Client: The site I'm looking at has a phenylalanine on a loop, beside helices rich in leucine. The target is Protein MON2 homolog from Obtectomera, possibly just one domain of it.

Its sequence is: MSALSAMLSRVFESSKNLDNVALHHLIDALCKLSNEAMELAYSNREPSLFAVAKLLETGLANMHRIEVMWRPITNHLLEVCQHPHIRMREWGVEAITYLVQAAFQYHHNNPHLVTEVCMNYVI

My starting minibinder, 82 residues long, is: NELLELLAEIVDSEDLSDEEYFSVLEKALKQAEKYEEEVEEKLAEGDDDDDDDDDLEFILDKLKAIIALLKIMKQQNKRRRQ

Predicted complex (target, then binder):
């Protein structure tokens, strides 16, 4: 199934070509899938982290329009960080840390955008 | 398989007309939903073969994500045509 995984990564990378309305819908759909996984994690020692991973990938692919995707993605990742299951919290922290680091690297020449990202994250 | 070929057409769709692109999206979504149903039926039958069940759950997660994305791409394409 590695061919399917590779194709999925290519398809989700193409999310950069979605309009803003479609991107919001994608983020909402991934958050819904992630919420389902978080509900199952109460009874499952090995929770599915696939939706969180794809949400991170979507954020990474859309750094050029951070105003569109940042709040919905980071708000959800912060909820993942607060989940009772330790593996969910670990992945939530790792995902949001990676996303923030990527945003700084992408916008290192635009300090106003970096400040906006930090302000939204803290809030 | 057929789903992978349809997904490849979507990714490399620069030469497709809007109508051809919509048709490929519809075919891909139909195929993904059919496969998702088949995987769910196999999981519901409840063979305790752990190897097969783990692979099917992994496939199901991926299929749900693909279905969500395809629906969104289809709706975007429909909005642009109107």
């Amino acid at each position: 199934m590695s061919a399917l995984s590779a194709m999925l990564s290519r398809v989700f990378e193409s999310s950069k070509n979605l309009d803003n309305v479609a991107l919001h819908h994608l983020i909402d759909a991934l958050c819904k899938l992630s919420n389902e996984a978080m509900e199952l994690a109460y009874s499952n020692r090995e929770p599915s982290l696939f939706a969180v991973a794809k949400l991170l990938e979507t954020g990474l692919a859309n750094m050029h329009r951070i105003e569109v995707m940042w709040r919905p993605i980071t708000n959800h990742l912060l909820e993942v960080c607060q989940h009772p299951h330790i593996r969910m919290r670990e992945w939530g922290v790792e995902a949001i840390t990676y996303l923030v680091q990527a945003a700084f690297q992408y916008h290192h020449n635009n300090p106003h955008l970096v400040t906006e990202v930090c302000m939204n994250y803290v809030i | 398989n057929e789903l992978l070929e349809l997904l490849a057409e979507i990714v490399d769709s620069e030469d497709l007309s809007d109508e051809e692109y919509f048709s490929v999206l519809e075919k891909a979504l139909k195929q993904a939903e059919k496969y998702e149903e088949e995987v769910e039926e196999k999981l519901a039958e409840g063979d305790d073969d752990d190897d097969d069940d783990d692979d099917l759950e992994f496939i199901l997660d991926k299929l749900k994500a693909i279905i969500a994305l395809l629906k969104i791409m289809k709706q975007q394409n429909k909005r642009r045509r109107q």

Consultant: That is target Phe50. Every structure and binding outcome we discuss is computed, not measured. Binder helix 3 runs from target Phe50 past Phe12 to Asp19, while helix 1 lies along target Leu4, Met7 and Val11.

Client: Keep or toss the binder mutations p.Ala8Gly + p.Asp12Asn + p.Lys62Arg?

Consultant: Predicted binding is about the same, so the start remains our working design. Binder Asn12 gives up the salt bridge to target Arg10, and Arg62 keeps its packing but loses the hydrogen bond to target Ser5. A new contact between binder Phe58 and target Met1 may compensate.

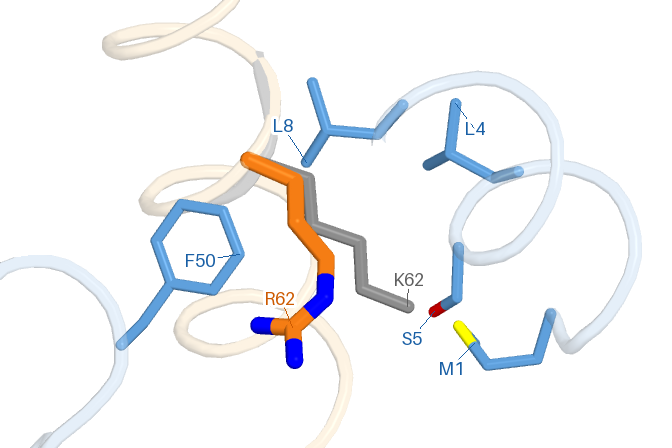
Binder p.Lys62Arg, old side chain gray and new orange, with target Leu4, Ser5, Leu8 and Phe50 in blue. Throughout, dashed lines are the polar contacts of just the one model drawn; a bond that most other predictions lack is treated as absent in the text.

Client: Is p.Asp61Ala + p.Gln76Asp likely to hurt?

Consultant: No, the modelled interaction stays level, and neither is adopted. Binder Ala61 loses the hydrogen bond to target Ser48, and Asp76 trades a hydrogen bond to target Asp19's backbone for a nearby like charge. Binder Phe58 now meets target Ser48, but that hardly explains the tolerance.

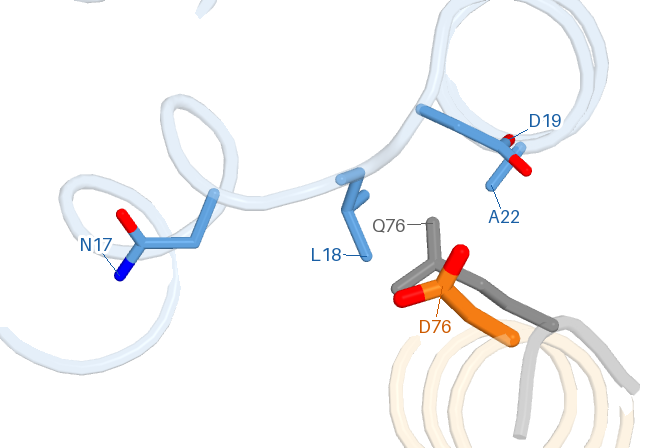
Binder p.Gln76Asp with target Leu18, Asp19 and Ala22.

Client: Is p.Val11Glu + p.Phe58Gly + p.Gln76Arg predicted to improve on the working design?

Consultant: No, it is a large step backward, with no reliable bound structure. Binder Val11 normally rests against target Arg10 and Val11. A charge there may be costly, and glycine may loosen helix 3, but the effects can't be separated.

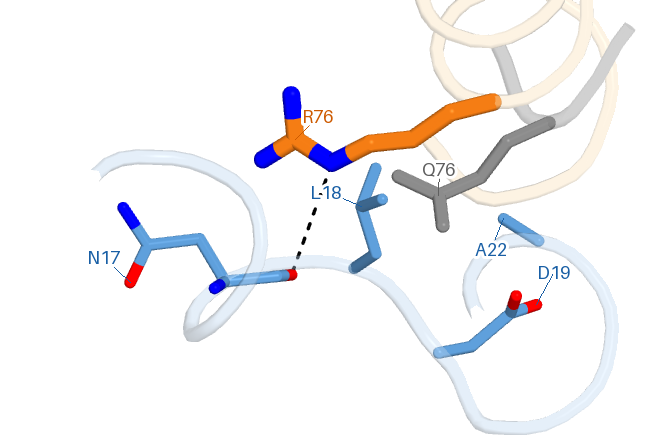
Binder p.Gln76Arg with target Leu18, Asp19 and Ala22.

Client: Does p.Leu4Met + p.Arg79Glu outperform the working design?

Consultant: No, computed performance is on par, so nothing changes. Binder Met4 covers target Ala3, Leu4 and Met7 as leucine does. Binder Glu79 loses the salt bridge to target Asp19, which suggests that pairing is dispensable here.

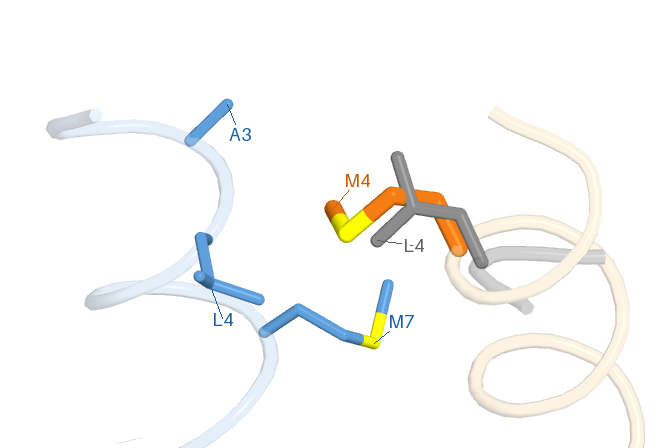
Binder p.Leu4Met with target Ala3, Leu4 and Met7.

Client: Would p.Leu4Gly + p.Val11Ala + p.Arg79Ala outcompete the working design?

Consultant: No, it is expected to lose, and its placement is uncertain. Trimming these side chains plausibly removes helix 1 packing against target Met7 and Val11, along with the salt bridge to target Asp19.

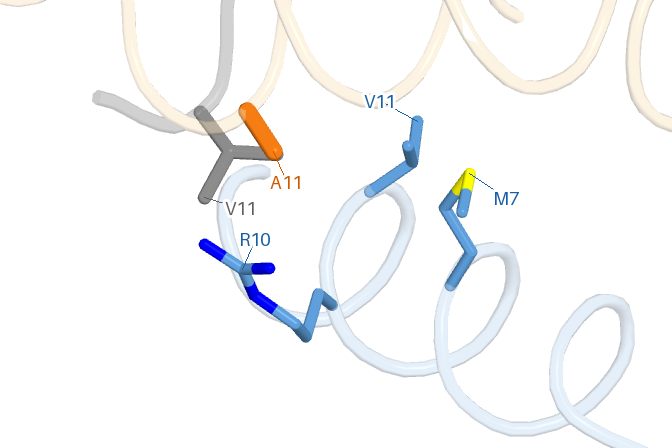
Binder p.Val11Ala with target Met7, Arg10 and Val11.

Client: Keep or toss p.Asp12Phe + p.Lys64Arg?

Consultant: Toss; predicted binding worsens, and no trustworthy complex emerges. Phenylalanine cannot replace binder Asp12's salt bridge to target Arg10, and arginine might fit target Leu33 less well than lysine. Asn12 loses that bridge in a tolerated design, so lost charge is probably not the whole story.

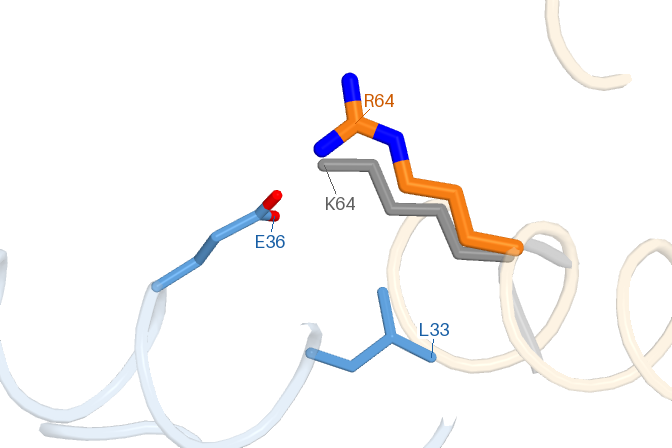
Binder p.Lys64Arg with target Leu33 and Glu36.

Client: Is p.Lys62Gln + p.Leu69Ala likely to hurt?

Consultant: No, it is predicted to help, and becomes the working design. Binder Gln62 still lies against target Leu4, Leu8 and Phe50, and hydrogen-bonds to the backbone of Ser5. Binder Ala69 only grazes target Val11, Phe12 and Leu26, where leucine packs. Meanwhile, binder Phe58 gains target Phe50, and binder Ile66 gains target Val11. Less bulk may let the helix settle, though neither mutation is tested alone.

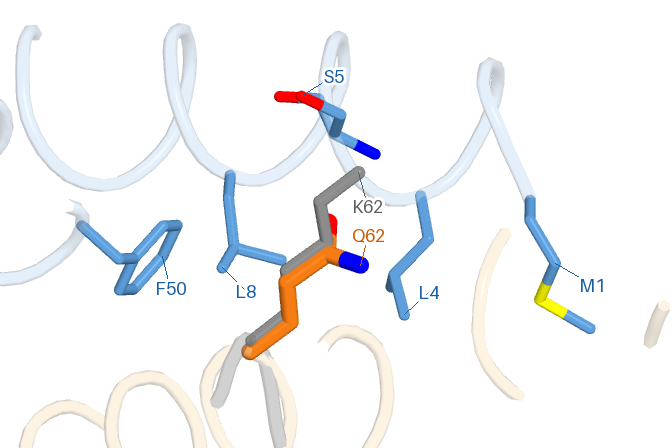
Binder p.Lys62Gln with target Leu4, Ser5, Leu8 and Phe50.

Client: Is p.Ile59Leu + p.Ile72Leu an improvement?

Consultant: No, a large predicted step backward. Binder Leu59 leaves target Met1. Binder Leu72 keeps isoleucine's partners, target Ala22, His25 and Leu26, yet binder Gln76 and Arg79 lose packing against target Ala22 and Val21 respectively. Side-chain branching seems to matter beyond hydrophobicity.

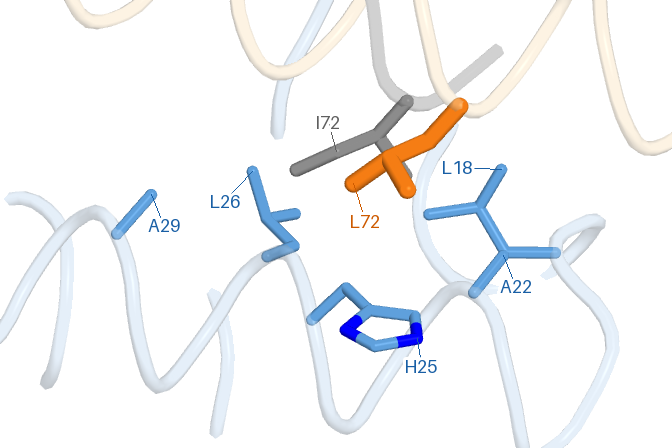
Binder p.Ile72Leu with target Ala22, His25 and Leu26.

Client: Does p.Ala69Leu + p.Gln76Val outperform the working design?

Consultant: No, it underperforms badly in the predictions, with no dependable docking. Valine's side chain cannot make binder Gln76's hydrogen bond to target Asp19's backbone, and restoring binder Leu69 may undo the recently gained packing.

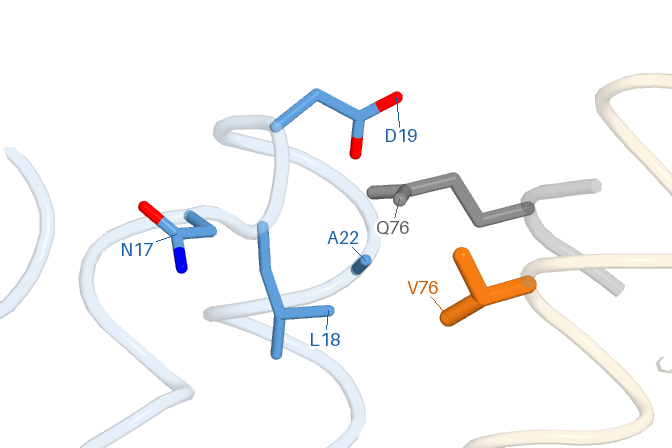
Binder p.Gln76Val with target Leu18, Asp19 and Ala22.

Client: Would p.Ala8Leu + p.Val11Gln outcompete the working design?

Consultant: No, it is expected to lose heavily. Binder Leu8 gains packing against target Met7, and Gln11 hydrogen-bonds to target Arg10. However, target Val11 loses its packing with binder positions 11 and 66, and binder Asp12 loses its salt bridge. The hydrogen bond looks like poor compensation for uncovering a hydrophobic patch.

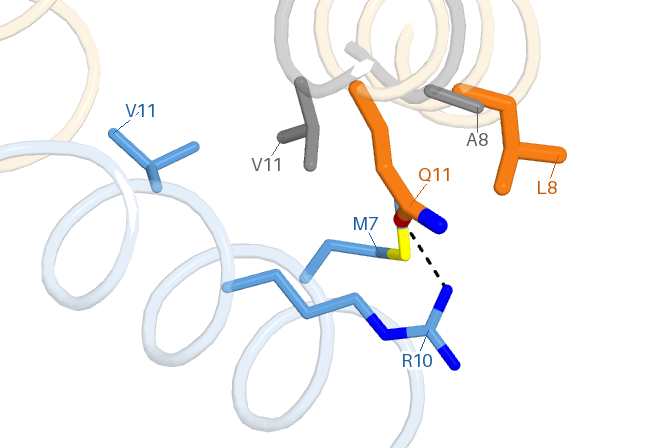
Binder p.Ala8Leu + p.Val11Gln with target Met7, Arg10 and Val11.

Client: Keep or toss p.Leu4Phe + p.Lys64Tyr + p.Ala65Arg?

Consultant: Toss; computed binding is far worse, with no convincing arrangement. Binder Ala65 sits against target Phe12 and Phe50, where a long, charged arginine probably cannot fit. The two new aromatic rings may contribute too.

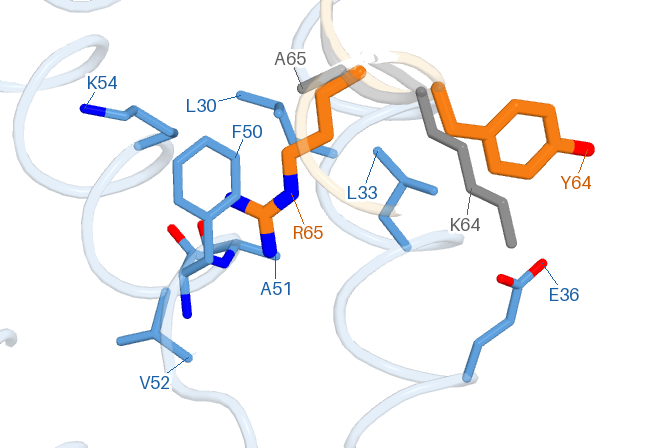
Binder p.Lys64Tyr + p.Ala65Arg, laid onto the earlier design's pose, with target Leu33, Glu36 and Phe50.

Client: Is p.Ala68Pro + p.Gln76Asn likely to hurt?

Consultant: No, modelled binding improves, and both join the working design. Binder Pro68 presses against target Ala29, which alanine only brushes. The shorter Asn76 retains target Leu18, Ala22 and the hydrogen bond to Asp19's backbone, while binder Leu4 loses target Met7. Proline usually strains a helix, so the added packing may outweigh that, but the credit belongs to the pair.

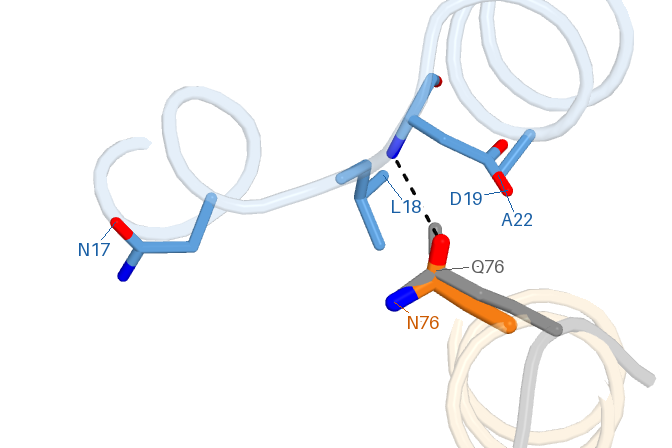
Binder p.Gln76Asn with target Leu18, Asp19 and Ala22.

Client: Is p.Glu57Lys + p.Met73Phe + p.Arg79Lys an improvement?

Consultant: No, a predicted step backward. Binder Phe73 packs against target Val11, Ser15 and Leu18, whereas methionine hardly engages. Binder Lys79 keeps the bridge to target Asp19 but loses Val21, and position 57 makes no lasting contact either way. The contacts give no clear cause.

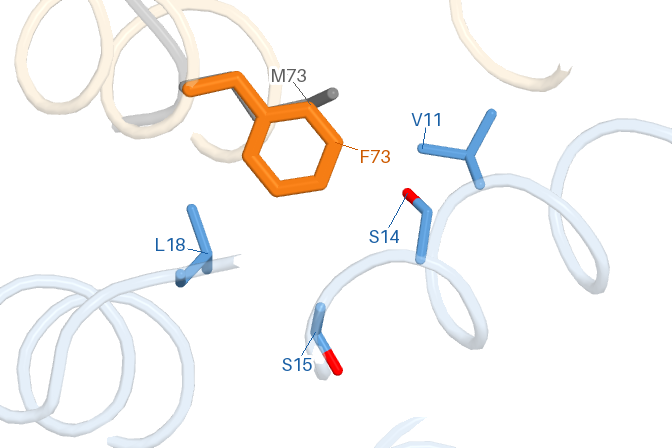
Binder p.Met73Phe with target Val11, Ser15 and Leu18.

Client: Does p.Glu14Leu + p.Met73Phe outperform the working design?

Consultant: No, it is predicted to underperform. Binder position 14 stays off the interface, while Phe73 meets target Val11, Ser14 and Leu18. Two poorer designs share that ring, suggesting it is unwelcome despite its extra contacts, though neither isolates it.

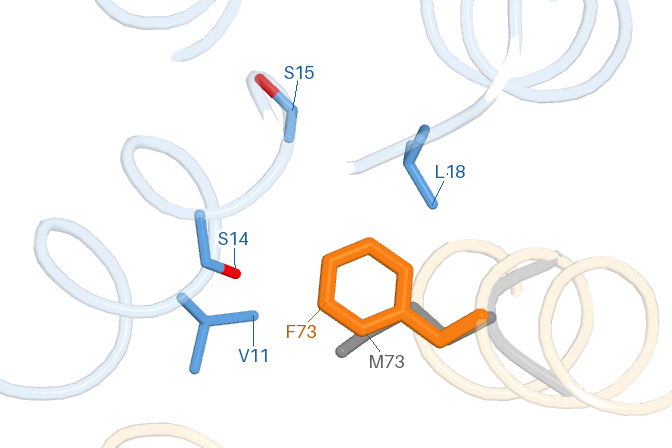
Binder p.Met73Phe with target Val11, Ser14 and Leu18.

Client: Would p.Leu4Glu + p.Glu14Leu + p.Arg79Lys outcompete the working design?

Consultant: No, it is expected to lose by a wide margin, and cannot be placed reliably. The mutations replace binder Leu4, against target Ala3 and Leu4, and binder Arg79, against target Asp19 and Val21. Without a credible structure, the cause stays open.

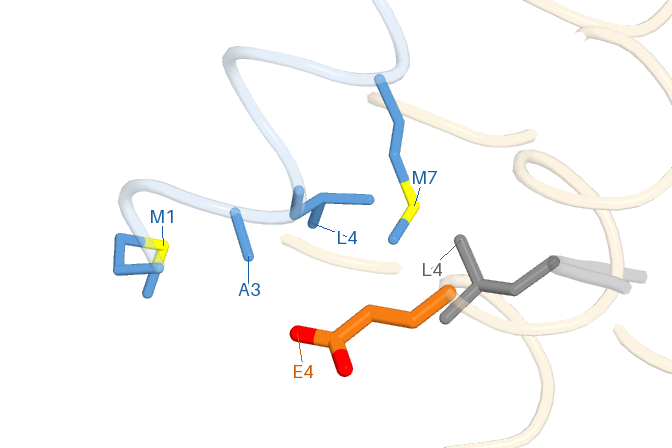
Binder p.Leu4Glu with target Met1, Ala3, Leu4 and Met7.

Client: Keep or toss p.Leu4Glu + p.Leu16Lys + p.Asp48Glu?

Consultant: Keep all three; predicted binding improves. Binder Glu4 preserves packing against target Ala3 and Leu4 and adds a hydrogen bond to Leu4's backbone, plausibly because a helix's first turn offers free amide groups. Glu4 alone therefore seems unlikely to explain the previous loss. Binder loop positions 16 and 48 make no steady contact before or after, but could help indirectly.

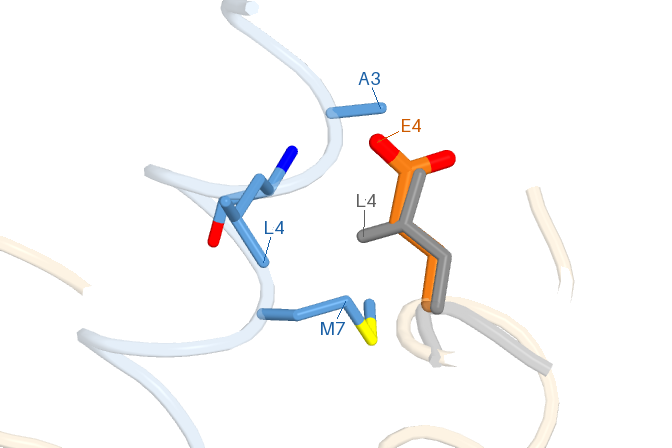
Binder p.Leu4Glu with target Ala3, Leu4 and Met7.

Client: Which design is best overall?

Consultant: That one, with a confidently modelled interface and far better predicted binding than the start. It carries p.Leu4Glu + p.Leu16Lys + p.Asp48Glu + p.Lys62Gln + p.Ala68Pro + p.Leu69Ala + p.Gln76Asn.

Its sequence is: NELEELLAEIVDSEDKSDEEYFSVLEKALKQAEKYEEEVEEKLAEGDEDDDDDDDLEFILDQLKAIIPALKIMKQNNKRRRQ

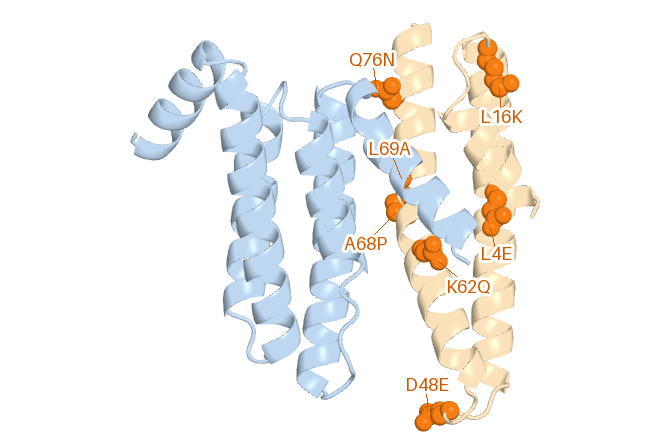
The final complex, target pale blue and binder pale orange, with side chains that differ from the start as orange spheres.

Client: So what does this target want from a binder?

Consultant: The predictions favor a compact hydrophobic center with polar edges. On binder helix 3, that means small Ala65 and Ala69 against target Phe12, Phe58 against target Phe50, Pro68 against target Ala29, and isoleucines at 59, 66 and 72 against target Met1, Leu8 and Leu26 respectively. On helix 1, binder Leu7 and Val11 cover target Met7 and Val11.

Around that center, they favor binder Glu4, Gln62 and Asn76 hydrogen-bonding to the target's backbone. Binder Asp12 and Arg79 form salt bridges to target Arg10 and Asp19, though each appears expendable.

They disfavor designs with bulk at binder position 65, phenylalanine at 73, polar or smaller replacements for Val11, valine at 76, or leucines at both 59 and 72. Because the mutations come in groups, each single-position preference remains an inference.